# Mutating a minibinder against an ATP cone domain

The target was an ATP cone domain-containing protein from Clostridium thermarum, or possibly a single domain of it.

Target sequence: MKVIKKDRSIQDFDLRKTVLSIERASDDSNESINESDAENIANSITRELNKLGINMIESYKIKDIIIKVLQELGFNGLANIYARGSKQ

The site ran along a helix carrying the target's K17, L20, E23, R24 and D27, then through a loop to N34 and E35. Beside that helix lay a patch that included K5, K6, I62, K63, Y82 and S86.

The starting minibinder had 90 residues: QDYLDNYEEENEEIEDFSDIPAQPPPAPSPAAAIASLQPTVKRLMRIIRKFKLRALRSGEPDKKSPEELRAIRLNDTYVTRLRATQRALA

Each mutant was compared with the template, meaning the best design up to that point. All structures and changes in binding described here were predicted, not measured.

## K to N at position 52

K52, in the binder's second helix, lay against the target's L20 and E23 and formed salt bridges with E23 and E35. The N mutant was predicted to bind less tightly than the template. N52 managed only a hydrogen bond to E23, probably because a short, neutral side chain could not span both acids.

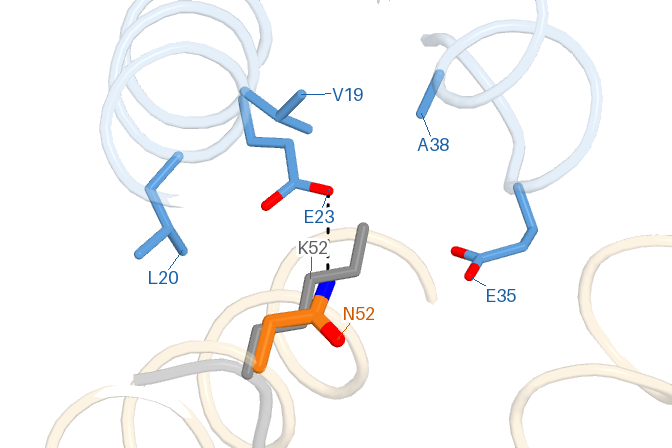
K to N at position 52 near the target's L20, E23 and E35, with the old side chain gray, the new one orange and target residues blue. Only one of the repeated predictions is pictured each time, with dashes for its possible hydrogen bonds; the text goes by what most predictions agree on, which may be fewer bonds.

## S to T at position 29

The binder's S29 sat in a loop without lasting target contact. With T introduced, the predicted affinity held steady. T29 made no stable contact either, and the template was kept.

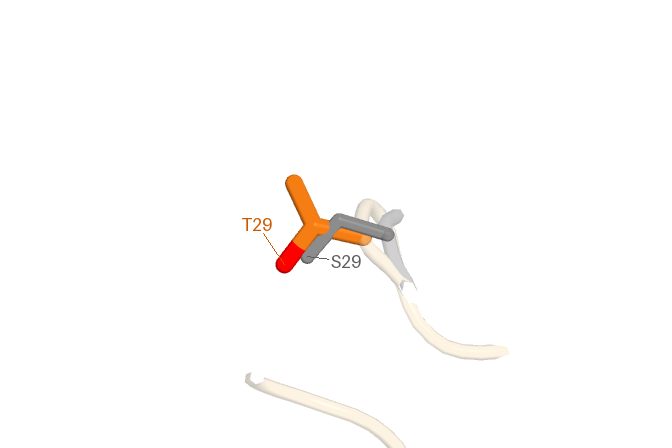
S to T at position 29, with no target residue near enough to draw.

## E to K at position 9

E9, in the binder's first helix, had no consistent partner on the target. With K in its place, the target was expected to be held more tightly, and this mutant became the template. K9 sat near the target's R24, a pairing of like charges that does not explain the gain. The binder's Y7 also moved from the target's R24 onto L20 and S21, so the benefit may have been indirect.

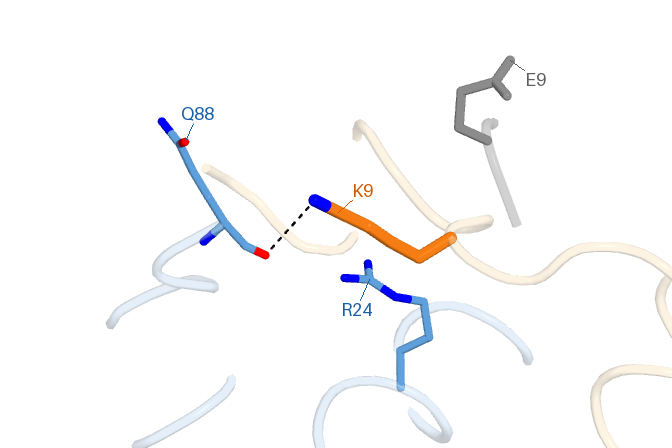
E to K at position 9 with the target's R24 and Q88, the old binder overlaid on the new pose.

## D to Q at position 2

D2, near the binder's N terminus, formed salt bridges with the target's K6 and K63. The Q mutant was predicted to bind less tightly than the template. Q2 still rested on K63 and hydrogen-bonded to it, but both salt bridges were gone, suggesting that these lysines favored a negative charge.

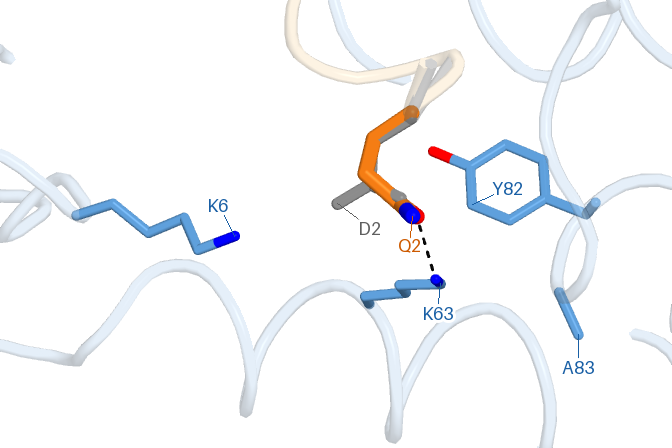
D to Q at position 2 near the target's K6 and K63.

## I to T at position 48

I48, in the binder's second helix, only grazed the target's E35. With T introduced, the predicted affinity fell. T48 had no steady target contact, and the binder's M45 shifted from the target's E23 and I33 to S26 and S32. Isoleucine may have helped position its neighbors.

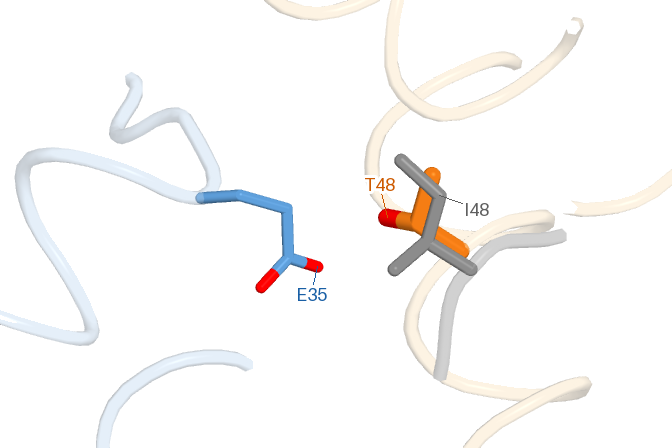
I to T at position 48 near the target's E35.

## Q to L at position 38

Q38, earlier in the same binder helix, just brushed the target's N30. With L there, the model had the target held more tightly, and the mutation was carried forward. L38 settled against N30, perhaps offering a better packing surface than the polar glutamine. Elsewhere, the binder's E10 gained a salt bridge with the target's R24.

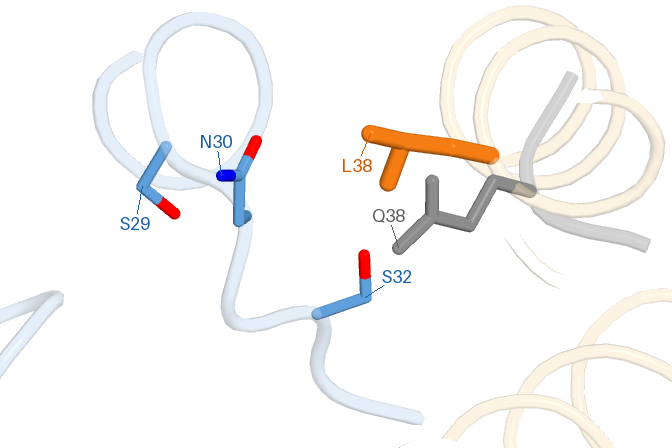
Q to L at position 38 beside the target's S29, N30 and S32.

## R to Y at position 49

The binder's R49 stretched across the target's L20, E23 and R24, despite sharing a charge with R24. The Y mutant was expected to bind more weakly than the template. Y49 kept L20 and R24 but lost E23. A long, positive side chain probably suited the neighboring acids, E23 and D27, better than a neutral ring.

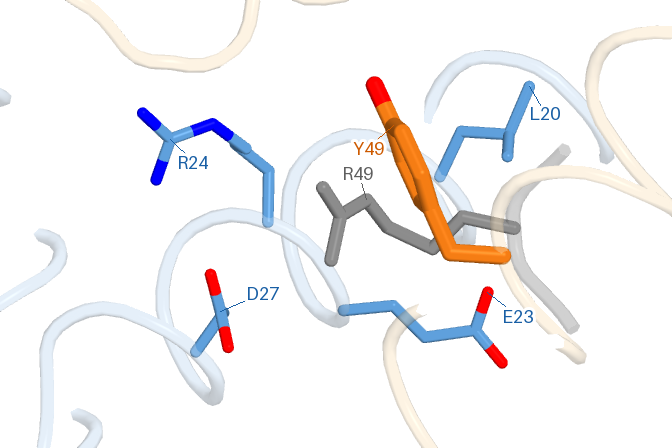
R to Y at position 49 among the target's L20, E23, R24 and D27.

## L to F at position 4

L4, in the binder's first helix, nestled against the target's I62, K63 and I66. With F introduced, the computed affinity was about the same, so the template stayed. F4 kept both isoleucines and traded K63 for V3 and S59. This largely nonpolar patch seemed to accept either hydrophobic shape.

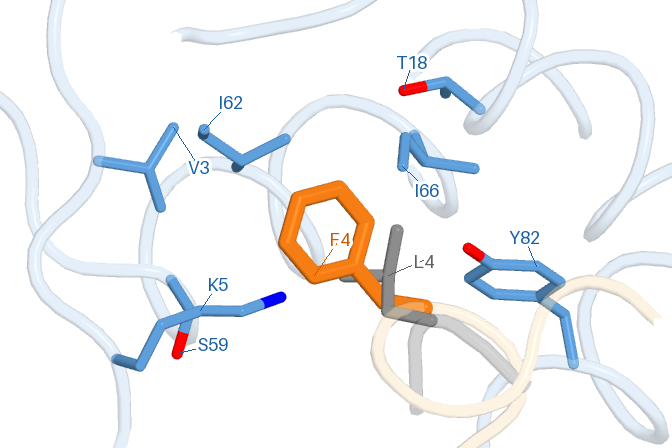
L to F at position 4 near the target's V3, S59, I62 and I66.

## L to E at position 53

L53, in the binder's second helix, made glancing contact with the target's L20. With E in its place, the target was predicted to be held more weakly. E53 actually made fuller contact with L20, but placing a charge against a hydrophobic side chain was probably costly.

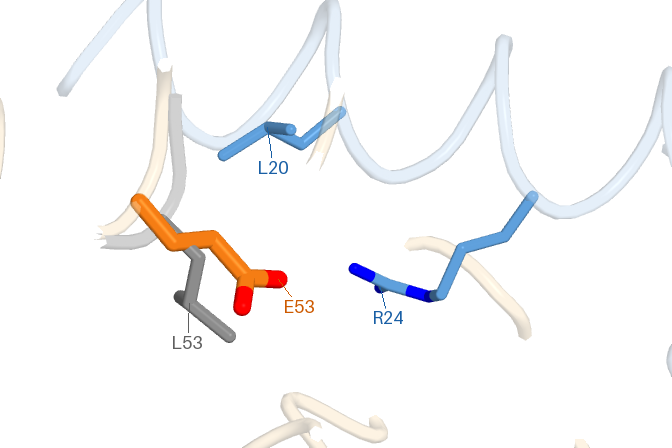
L to E at position 53 near the target's L20 and R24.

## I to L at position 48

This mutation returned to the binder's I48 and its faint contact with the target's E35. The L mutant was predicted to bind far less tightly than the template. L48 grazed E35 much as before, so its own contacts do not explain the drop. The binder's L38 lost its hold on the target's N30, hinting that the shape at position 48 mattered to how the helix sat.

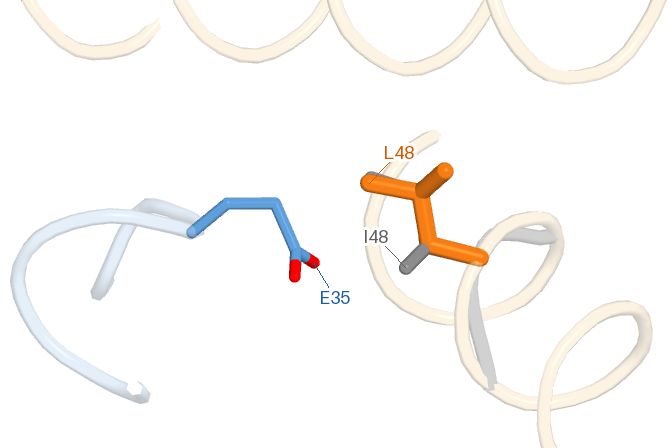
I to L at position 48 near the target's E35.

## E to L at position 10

E10, in a binder loop, formed a salt bridge with the target's R24. With L introduced, the predicted affinity hardly moved, and the template was retained. L10 found no stable partner, so the salt bridge apparently added little, as is common for exposed ion pairs.

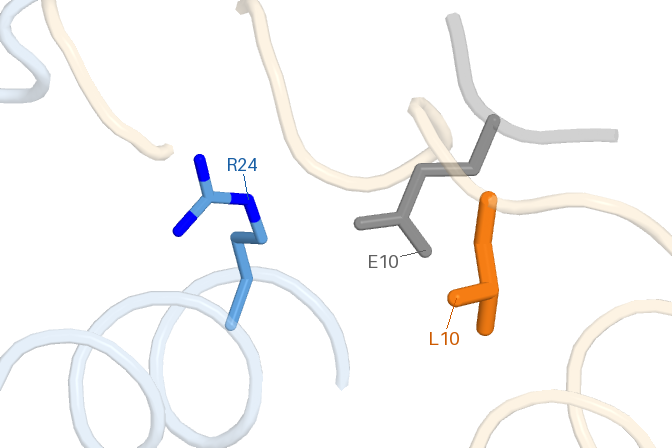
E to L at position 10 near the target's R24.

## R to N at position 49

The binder's R49 still spanned the target's L20, E23 and R24. With N substituted, the target was expected to be held far more weakly. N49 touched L20 and E23 and hydrogen-bonded to the E23 backbone, but lost R24, while the binder's D76 lost its hydrogen bond to the target's N34. Tyrosine had given up the charge, and asparagine gave up reach as well, which may explain the larger penalty.

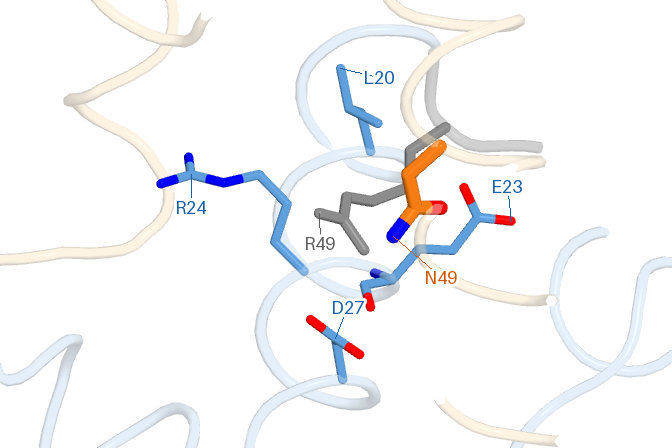
R to N at position 49 among the target's L20, E23, R24 and D27.

## S to T at position 29, on the updated template

The binder's S29 still had no regular contact with the target. The T mutant was again predicted to bind about as well as the template, and was not kept. T29 also stayed clear of the interface, which likely made the extra methyl group unimportant.

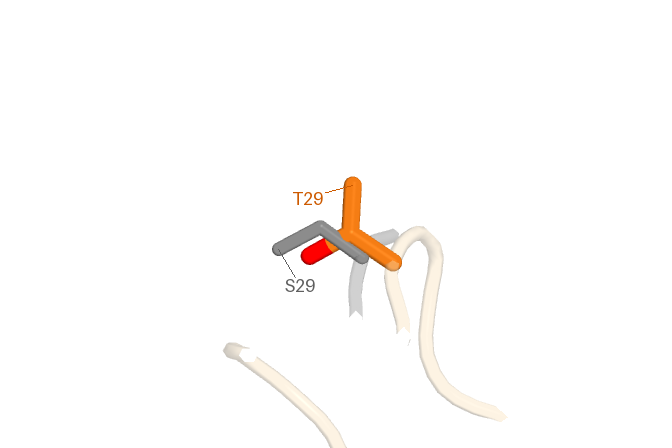
S to T at position 29, with no target residue within drawing range.

## Y to R at position 3

The binder's Y3 lay among the target's S21, R24, A25, I81, Y82, G85 and S86, and hydrogen-bonded to D28. With R introduced, the predicted affinity dropped. R3 made a salt bridge with D28 and hydrogen bonds to the backbone of I81 and G85, but lost its packing against S21, R24, A25 and S86. The new polar bonds apparently could not replace a ring that filled the pocket.

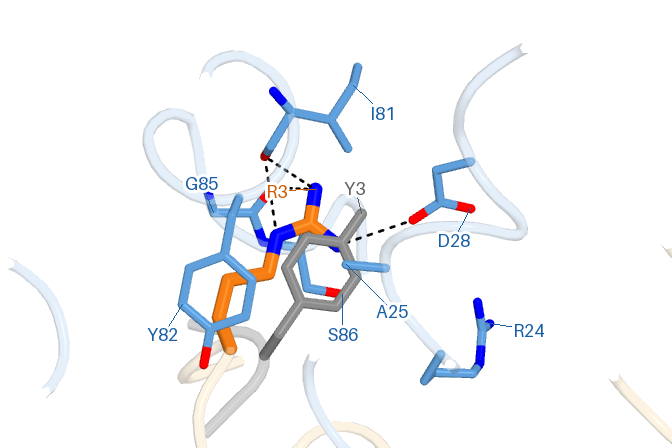
Y to R at position 3 among the target's R24, A25, D28, I81, Y82 and G85.

## Y to Q at position 7

Y7, one turn along the binder's first helix, covered the target's K17, L20 and S21. With Q there, the model had the target held far more weakly. Q7 made no lasting contact, and the binder's L4, N6 and E10 lost contacts too. The ring had probably helped anchor this whole segment.

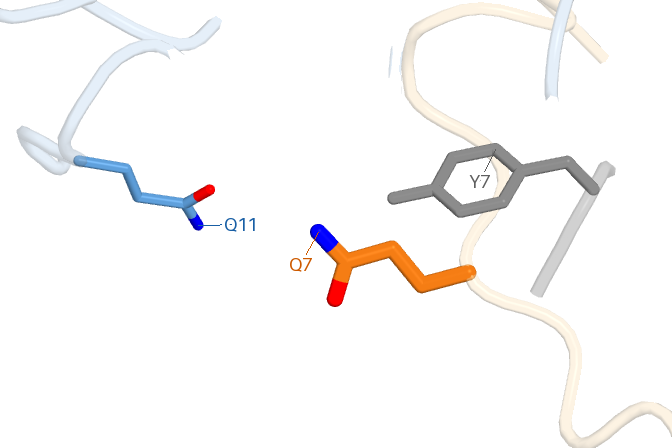
Y to Q at position 7 with the target's Q11, the old binder overlaid on the new pose.

## I to W at position 48

The binder's I48, which just reached the target's E35, was next replaced with tryptophan. This mutant was predicted to bind far less tightly than the template. W48 pressed against E35, but the binder's distant N6, Y7 and E10 lost contacts. With T, L and W all disfavored, isoleucine's particular shape and nonpolar character may have supported the binding pose, though direct contacts leave this unsettled.

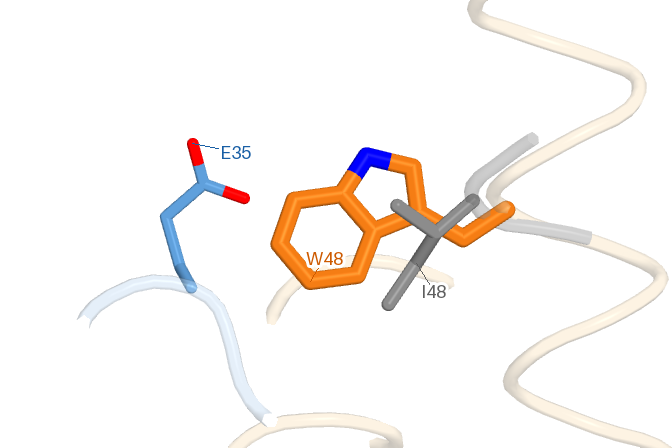
I to W at position 48 near the target's E35.

## Q to M at position 1

The binder's Q1 hydrogen-bonded to the target's S86, partly backbone to backbone. With M introduced, the computed affinity stayed about level, and the template was unchanged. M1 preserved the bond between the backbones, which probably made the side chain secondary.

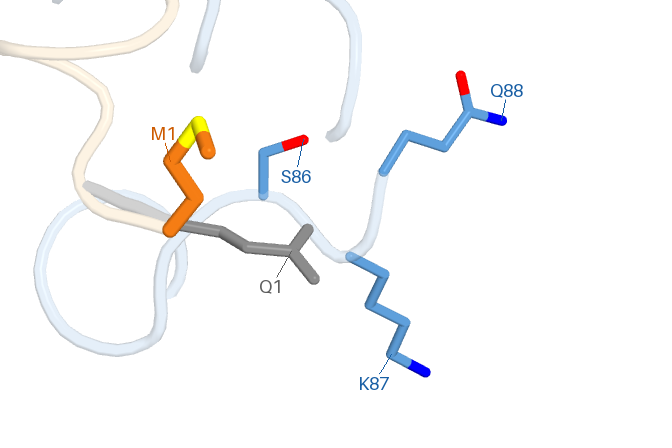
Q to M at position 1 beside the target's S86, K87 and Q88.

## V to A at position 41

V41, in the binder's second helix, lightly touched the target's S32. With A in its place, the target was predicted to be held more tightly, and the mutation was kept. A41 touched S32 just as lightly, while the binder's R46 gained packing against the target's D27. Alanine favors helices more than valine does and may have let this one settle better, but the contacts give no firm explanation.

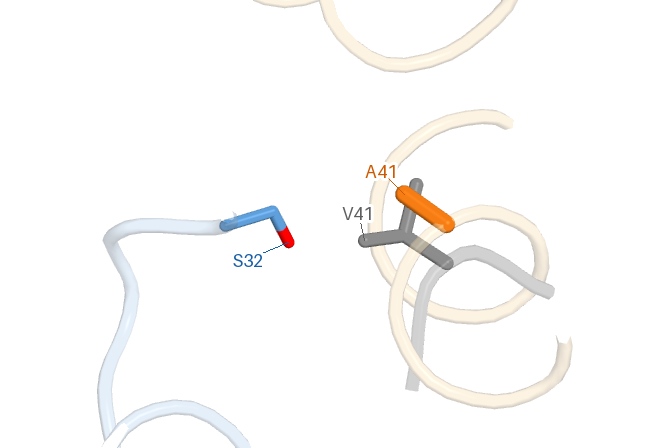
V to A at position 41 near the target's S32.

## The final design

The best design combined E to K at position 9, Q to L at position 38 and V to A at position 41. It was predicted to bind far better than the starting design, with a confidently modelled interface.

Final sequence: QDYLDNYEKENEEIEDFSDIPAQPPPAPSPAAAIASLLPTAKRLMRIIRKFKLRALRSGEPDKKSPEELRAIRLNDTYVTRLRATQRALA

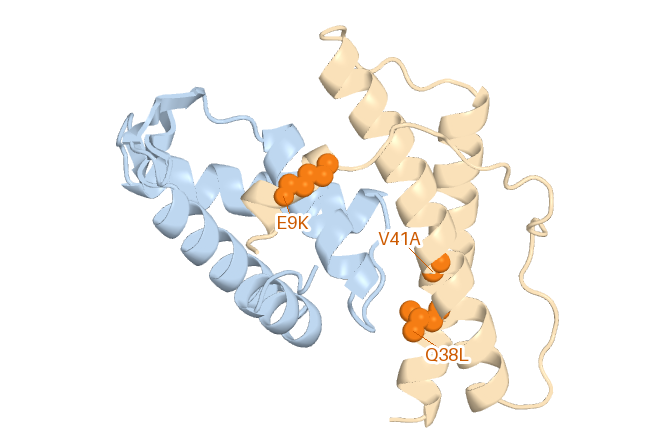
The final complex, with the target pale blue, the binder pale orange and side chains that differ from the start as orange spheres.

## What this target wants from a binder

Near the binder's N terminus, the predictions favored an acid at position 2 for the target's K6 and K63, tyrosines at positions 3 and 7 against the helix carrying S21, and a hydrophobic L or F at position 4 against I62 and I66.

In the binder's second helix, they favored the long, positive R49 and K52 across the target's L20 and E23, with K52 also reaching E35. They preferred leucine at positions 38 and 53, alanine at 41 and isoleucine at 48. Lysine beat glutamate at position 9 for unclear reasons, while positions 1, 10 and 29 tolerated the substitutions tried. The binder's K42, M45, R46 and third helix also contacted the target but were never mutated.

The predictions argued against trading the tyrosine rings for flexible polar side chains, neutralizing binder positions 2, 49 or 52, putting an acid at position 53, or replacing I48, however little of the target it touched.